# Fitting an antibody to a helical face of a response regulator

The site on this target, a response regulator transcription factor from Archangium, poses a mixed chemical problem. Exposed aromatic rings lie beside small hydroxyl groups, histidines and positive charges, so a binder has to cover greasy surface while accommodating polar neighbours. All structures and outcomes here are computed, and no experiment backs these judgements of interface quality.

Target sequence: MPIARLAREAGLTPREASILDALSRGRSHKEVATELGVAYFTVTTHVRNLFLKLGVNNRIDALNAVRRARPQAEVGL

Starting antibody Fv: VH: EVQLVESGGGLVQPGGSLRLSCAASGFTFSKYAMHWVRQAPGKGLEWVAYIDAGIGETDYADSVKGRFTISADTSKNTAYLQMNSLRAEDTAVYYCSRMEQDPDDNFYLDYWGQGTLVTVSS VL: DIQMTQSPSSLSASVGDRVTITCRASQAILKLLAWYQQKPGKAPKLLIYAISNLQSGVPSRFSGSGSGTDFTLTISSLQPEDFATYYCQSSQEYVTFGQGTKVEIK

Structure prediction before any mutation:
Amino acid sequence: MPIARLAREAGLTPREASILDALSRGRSHKEVATELGVAYFTVTTHVRNLFLKLGVNNRIDALNAVRRARPQAEVGL
Amino acid sequence: EVQLVESGGGLVQPGGSLRLSCAASGFTFSKYAMHWVRQAPGKGLEWVAYIDAGIGETDYADSVKGRFTISADTSKNTAYLQMNSLRAEDTAVYYCSRMEQDPDDNFYLDYWGQGTLVTVSS
Amino acid sequence: DIQMTQSPSSLSASVGDRVTITCRASQAILKLLAWYQQKPGKAPKLLIYAISNLQSGVPSRFSGSGSGTDFTLTISSLQPEDFATYYCQSSQEYVTFGQGTKVEIK
């Protein structure tokens, strides 16, 4: 299941979801900024916002939070 | 009102250590990135380090990496800069500053402390 | 990393003069450009953020403009309290300051 989709279903914005998805692949904040073509502090600000929305303070807990909010799995076909 | 107060500066010999403090009031510390900026006598401003306590993020200028450590105590609304292996070129006034972000993802240092002087001299 | 180069490094001007300070980035920056004023013995004070947005309490004689790599701070009619050093700052990649421009009384 794509993390970006789970994040959107958990109420994160499209940008927050893209960032969380990149973090799930082991990207640093700097690597995310390069990949998305945005300023470094744009990435860290979106991370802070998504952590606040999810009530967490680290990426592992953020990923677990969107997985726990997951509705029934998307149809495979 | 927003206030930032630096302390802990002083005279130290090369190779020594100091810990600077930045006590914040009037805002929730962990909702902002906090920065240290220094200024050597007669010179310009040089960024040193930042901390975002809300996400556990820190980084450092190359000139201090490995020697300086930034940390925070959110219960005291205070940032710290531990400076080890001090050199003459570290002599400066050290300011802490808050980085504001507006809704359009602009970033700027809107509040500054008064600064604390660190002198590294034999 | 982004380097910020200011010019001139210093200038002399009279009260009432129009003063222009330039700042050049080593690569394009979006709107992540700020200007600060610093008087001797004082902390820097934010004047302008996002190229042209005037910080609250800053006199309207200050203005900022530019795009891409070239940015300008203008003081339309220099006042005695404006003799200070001015810094540009990028937050595109971390925080980077220009070398400063000292504005002195002629």

Numbering is sequential along each chain. Antibody residues are marked heavy or light, and unmarked residues belong to the target.

At the start, heavy H35, Y50, M99 and F107 surround the target's F41, while heavy Y50, heavy E57 and light Y94 meet its Y40. Further along the helix, heavy I55 lies across target T44, V47, R48 and F51, and heavy D52 forms a salt bridge with R48. Each round makes one or more swaps in the incumbent, the best design so far.

## The CDR-H1 and CDR-L1 margins

In round 1, heavy A33E ranks far worse than the starting design. The alanine only grazes R48, and the glutamate variant cannot be placed reliably on the target. An acid near arginine looks attractive, but this position may lack room for a long, charged side chain.

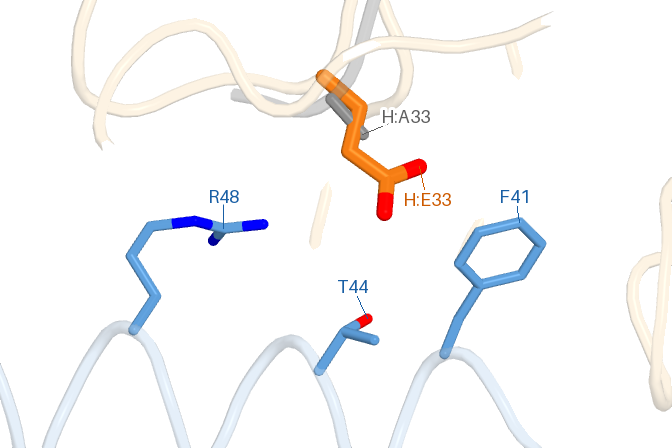
Heavy A33E is overlaid on the earlier design's pose near F41, T44 and R48, with the old side chain gray, the new one orange and target residues blue. In every panel, a dashed line is a polar contact in that particular model; the text follows the consensus of the predictions, so the two can differ.

Round 2 brings light L30G, which ranks better and becomes the incumbent. Neither leucine nor glycine holds a lasting contact with the target, so the contacts do not explain the gain.

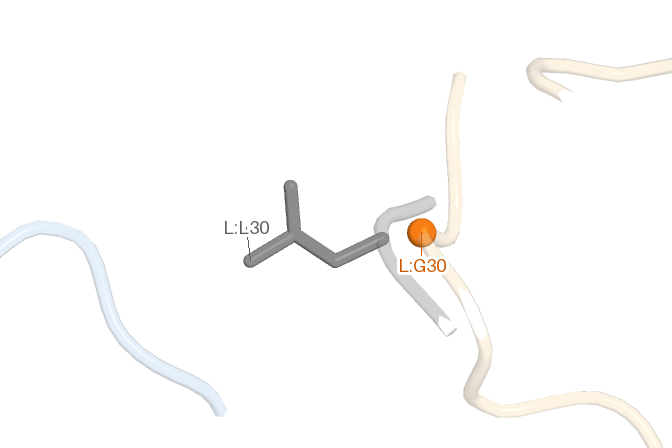
Light L30G is shown with no target residue close enough to draw.

## CDR-H3 and CDR-H2 along the helix

Heavy F107S, in round 3, scores level with the incumbent and is not kept. Phenylalanine covers F41, T42 and T45, whereas serine just brushes F41. Its neighbours may compensate: heavy Q101 settles against T45, and heavy D105 gains a salt bridge to R15 and a backbone hydrogen bond to T42.

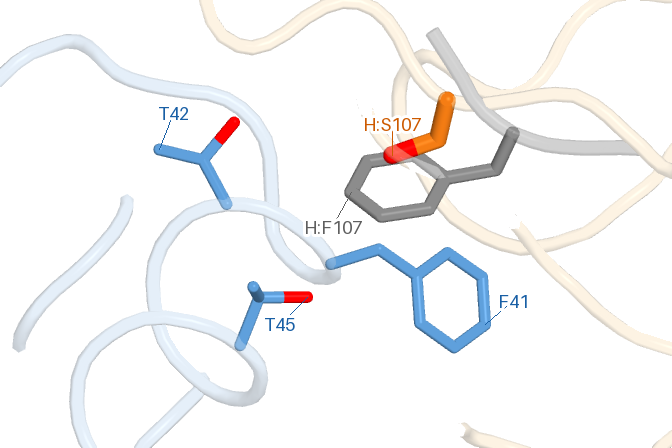
Heavy F107S is shown beside F41, T42 and T45.

Round 4 combines heavy I55W + F107N and ranks worse. Tryptophan trades T44 for H29 while retaining V47, R48 and F51, and asparagine keeps only F41. Heavy Q101 and D105 make the same gains as in round 3. The bulky indole could be the problem, but neither swap is tested alone.

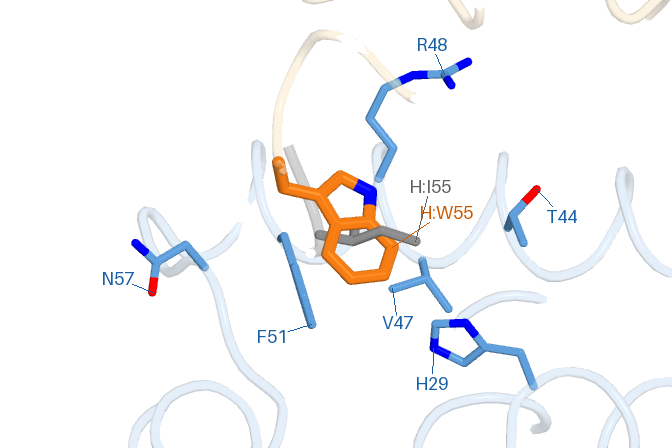
Heavy I55W appears among H29, T44, V47, R48 and F51.

With heavy F107K, round 5 scores far below the incumbent. The ring that covers F41, T42 and T45 is gone, and no trustworthy arrangement of the complex emerges. Since serine is tolerated here, the likely cost is burying a long, positively charged side chain.

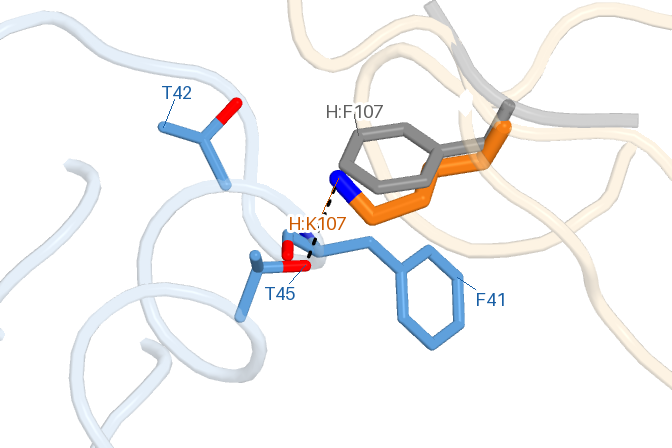
Heavy F107K is drawn with F41, T42 and T45.

## The light chain side of Y40 and F41

Round 6, light Y94E, ranks about the same, and the incumbent stays. This CDR-L3 tyrosine rests against K30 and Y40, while glutamate only skims F41. The loss may be offset elsewhere, as heavy D59 forms a salt bridge with K30, heavy E57 leans on Y40 and heavy Q101 meets T45.

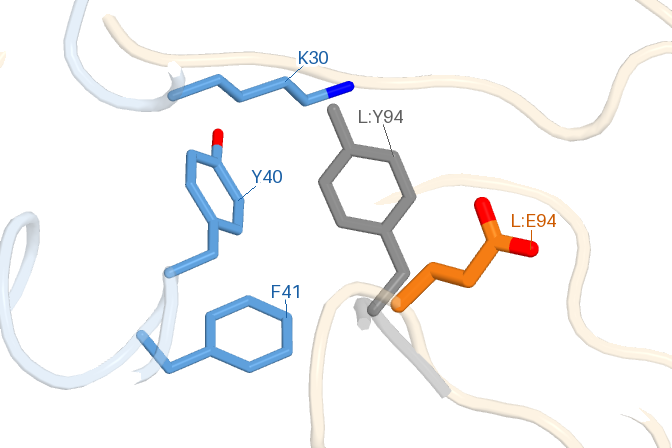
Light Y94E is shown near K30, Y40 and F41.

Light L32G scores below the incumbent in round 7. Leucine's faint touch on A39 disappears, and light Y94 loses Y40, although heavy Q101 gains contact with T45 and light S91 with F41. The leucine may help by supporting the neighbouring loops.

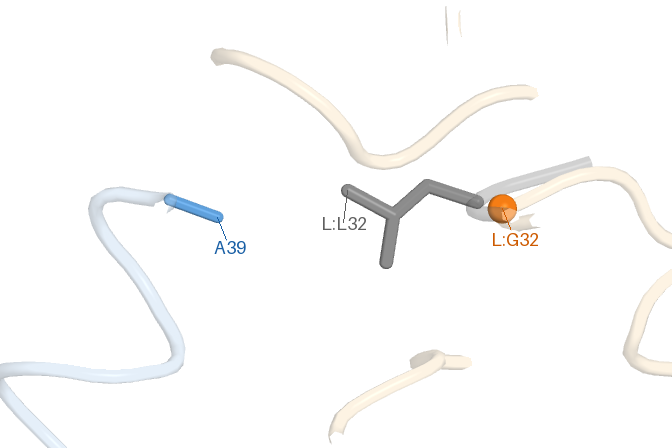
Light L32G is drawn beside A39.

Round 8 pairs heavy Y50H + light S91D and ranks far worse. Histidine preserves tyrosine's hydrogen bond to Y40 and its contact with both target rings. Aspartate presses against F41, which serine scarcely reaches. Light Q92 gains a backbone hydrogen bond with Y40, while light Y94 loses that residue. Stripping water from a carboxylate to set it against a phenyl ring is plausibly costly, though either swap could be responsible.

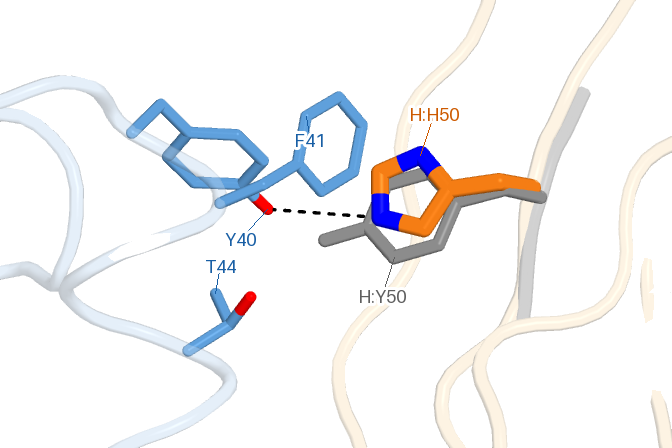
Heavy Y50H appears with Y40, F41 and T44.

## The patch around V47 and F51

In round 9, heavy I55T leaves the ranking essentially unchanged and is not adopted. Threonine gives up T44 but still reaches V47, R48 and F51. Elsewhere, light V95 gains F41 and heavy E57 loses its hydrogen bond to H29. Threonine shares isoleucine's branching near the backbone, which may preserve enough of the fit.

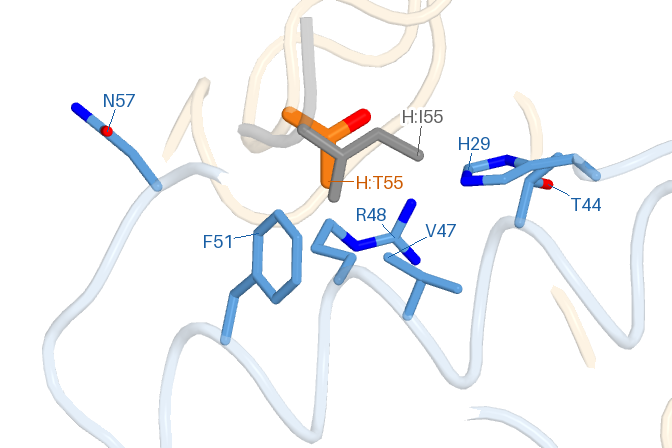
Heavy I55T is shown among H29, T44, V47, R48 and F51.

## The CDR3 loops around F41

Heavy M99H + F107H ranks better in round 10, and both swaps are carried forward. Heavy H99 sits against F41, as methionine does. Heavy H107 also keeps F41, but exchanges phenylalanine's packing against T42 and T45 for hydrogen bonds to the side chain and backbone of T42. Heavy Q101 covers T45, heavy E57 closes on Y40, and heavy D59 pairs with K30.

Histidine offers a flat ring with polar nitrogens, which seems well suited to a phenylalanine next to a threonine. The gain belongs to the pair, however, because neither swap is isolated.

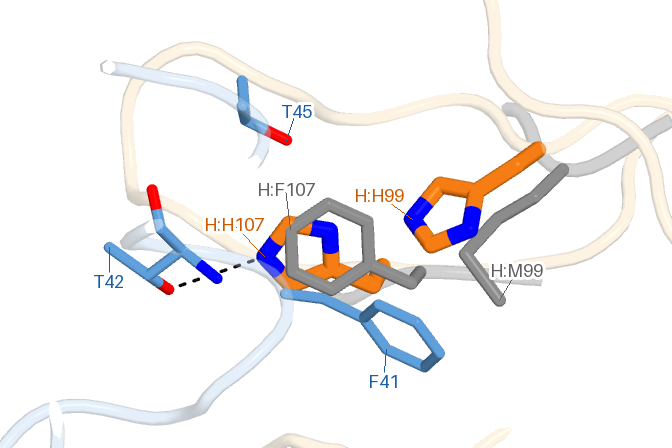
Heavy M99H + F107H is drawn with F41, T42 and T45.

Round 11 introduces light Y94L, which scores above the incumbent and replaces it. Tyrosine hydrogen-bonds to K30 and lies against K30 and Y40, whereas leucine leaves K30 and touches both Y40 and F41. Heavy Y50 also moves its hydrogen bond from Y40 to T44. A compact hydrocarbon probably suits these adjacent rings better than tyrosine or the glutamate tried earlier.

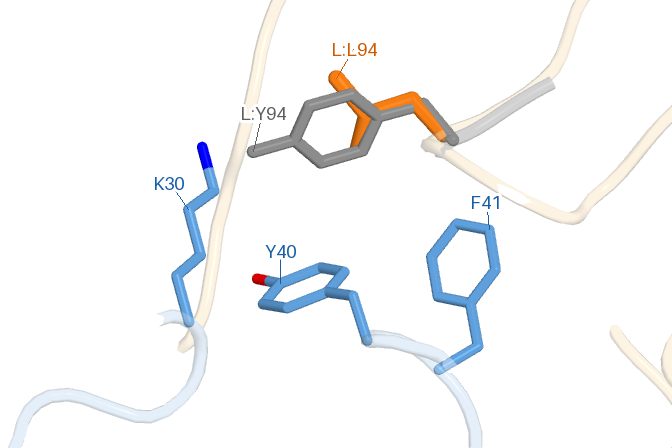
Light Y94L appears beside K30, Y40 and F41.

## CDR-H1 and CDR-H2, from H29 to R48

Round 12, heavy A33T + I55P, ranks far worse. Threonine, like alanine, hardly reaches R48, while proline keeps only R48 from isoleucine's broad patch. Heavy E57 lets go of Y40, and the heavy Y50 hydrogen bond returns from T44 to Y40. Proline may distort CDR-H2, though crowding by the threonine could also contribute.

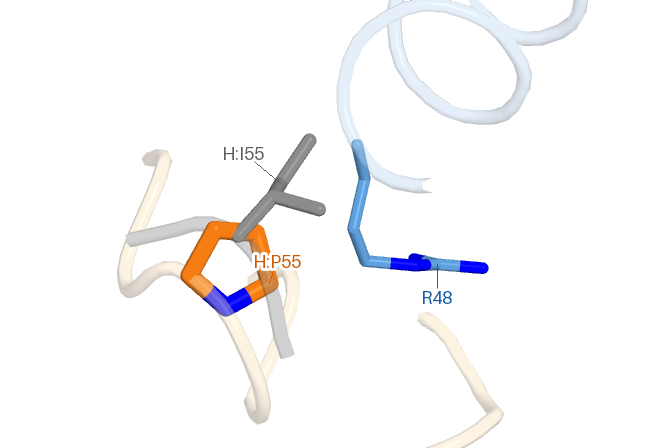
Heavy I55P is shown near R48, with the old binder overlaid on the new pose.

In round 13, heavy E57Q scores below the incumbent. Glutamine retains the hydrogen bonds to H29 and Y40 but no longer nestles against Y40 or T44, and light L94 loses F41. The charged carboxylate may hold this region more snugly than an amide of similar shape.

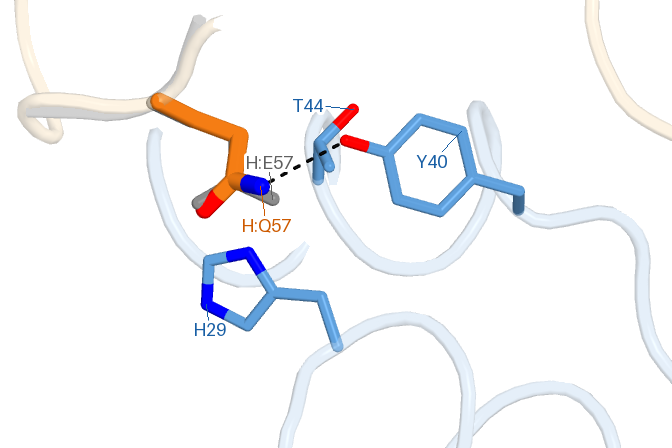
Heavy E57Q is drawn with H29, Y40 and T44.

Heavy Y32E + I55L ranks far worse in round 14. Tyrosine's marginal contact with R48 vanishes, and leucine trades R48 for H29 while keeping T44, V47 and F51. Withdrawal from R48 may matter, as may the loss of a ring that supports CDR-H1, but the two swaps cannot be separated.

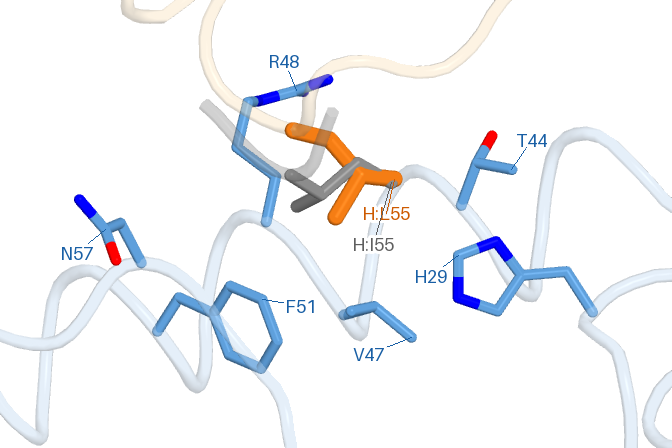
Heavy I55L appears among H29, T44, V47, R48 and F51.

## CDR-H3 beside H46

Round 15 tries heavy D105P, which scores far below the incumbent. Proline still touches T42 but cannot make aspartate's hydrogen bond to H46. Heavy E57 loses T44, and heavy Y50 shifts its hydrogen bond from T44 to Y40, suggesting a disturbance beyond the loop itself.

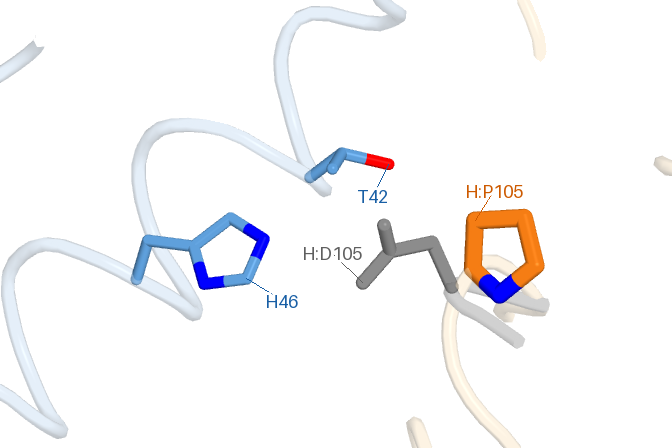
Heavy D105P is shown beside T42 and H46.

Heavy D105N, in round 16, ranks worse. Asparagine likewise keeps T42 and loses the H46 bond, and heavy E57 again slips off T44. Together, these rounds suggest that H46 favors a carboxylate partner, and that proline adds a backbone penalty.

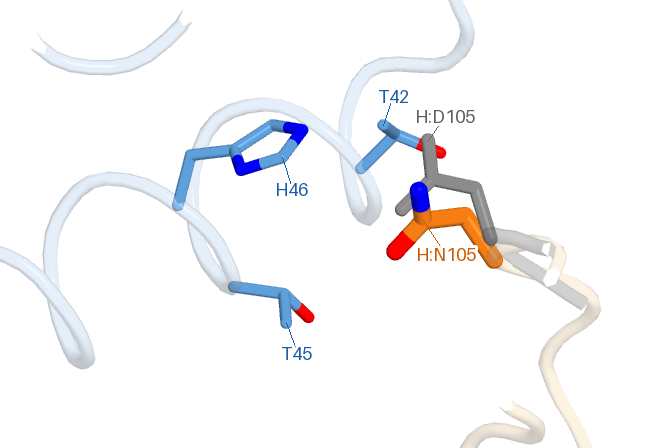
Heavy D105N is drawn with T42, T45 and H46.

## CDR-H2 against the aromatic pair

In round 17, heavy Y50E ranks far worse. Tyrosine lies against Y40 and F41 and hydrogen-bonds to T44, whereas the glutamate variant has no dependable placement. Replacing the ring with a charge probably removes central packing while making the site costly to bury.

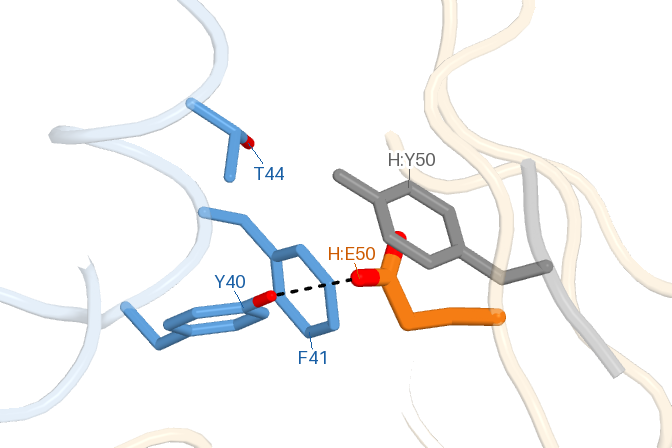
Heavy Y50E appears with Y40, F41 and T44.

## The assembled interface

The best design overall comes from round 11 and ranks far better than the start. It carries light L30G + Y94L and heavy M99H + F107H, and its interface is predicted with confidence.

Final sequence: VH: EVQLVESGGGLVQPGGSLRLSCAASGFTFSKYAMHWVRQAPGKGLEWVAYIDAGIGETDYADSVKGRFTISADTSKNTAYLQMNSLRAEDTAVYYCSRHEQDPDDNHYLDYWGQGTLVTVSS VL: DIQMTQSPSSLSASVGDRVTITCRASQAIGKLLAWYQQKPGKAPKLLIYAISNLQSGVPSRFSGSGSGTDFTLTISSLQPEDFATYYCQSSQELVTFGQGTKVEIK

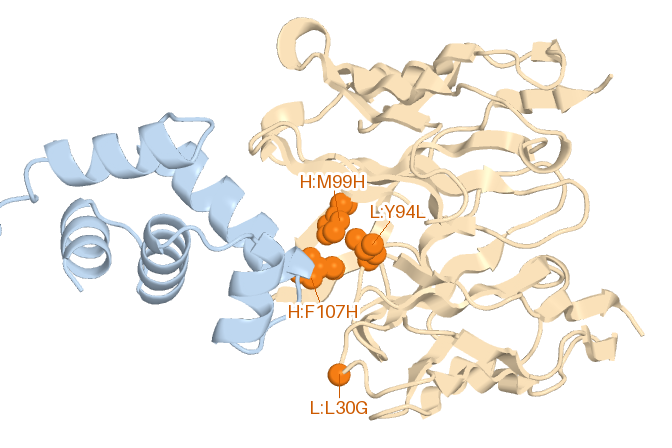
The whole final complex shows the target in pale blue and the binder in pale orange, with side chains that differ from the start as orange spheres.

## What this target asks of a binder

The predictions favor rings and compact, uncharged side chains around target Y40 and F41. Heavy Y50 and light L94 touch both rings, while heavy H35, H99 and H107 join light S91 and V95 around F41. The paired histidines at heavy 99 and 107 preserve this enclosure while adding hydrogen bonds to T42.

Around that core, the favored design matches acids to particular partners: heavy D52 to R48, heavy D59 to K30, heavy E57 to H29 and Y40, and heavy D105 to H46. At the last two positions, even the corresponding amide ranks worse. Heavy 55 appears to suit a beta-branched residue, either isoleucine or threonine. In CDR-L1, glycine is favored at light 30, but leucine is better retained at light 32.

The predictions argue against glutamate at heavy 33 or 50, lysine at heavy 107 and proline at heavy 105. They favor charge where it can reach a specific partner, and close, neutral packing against F41.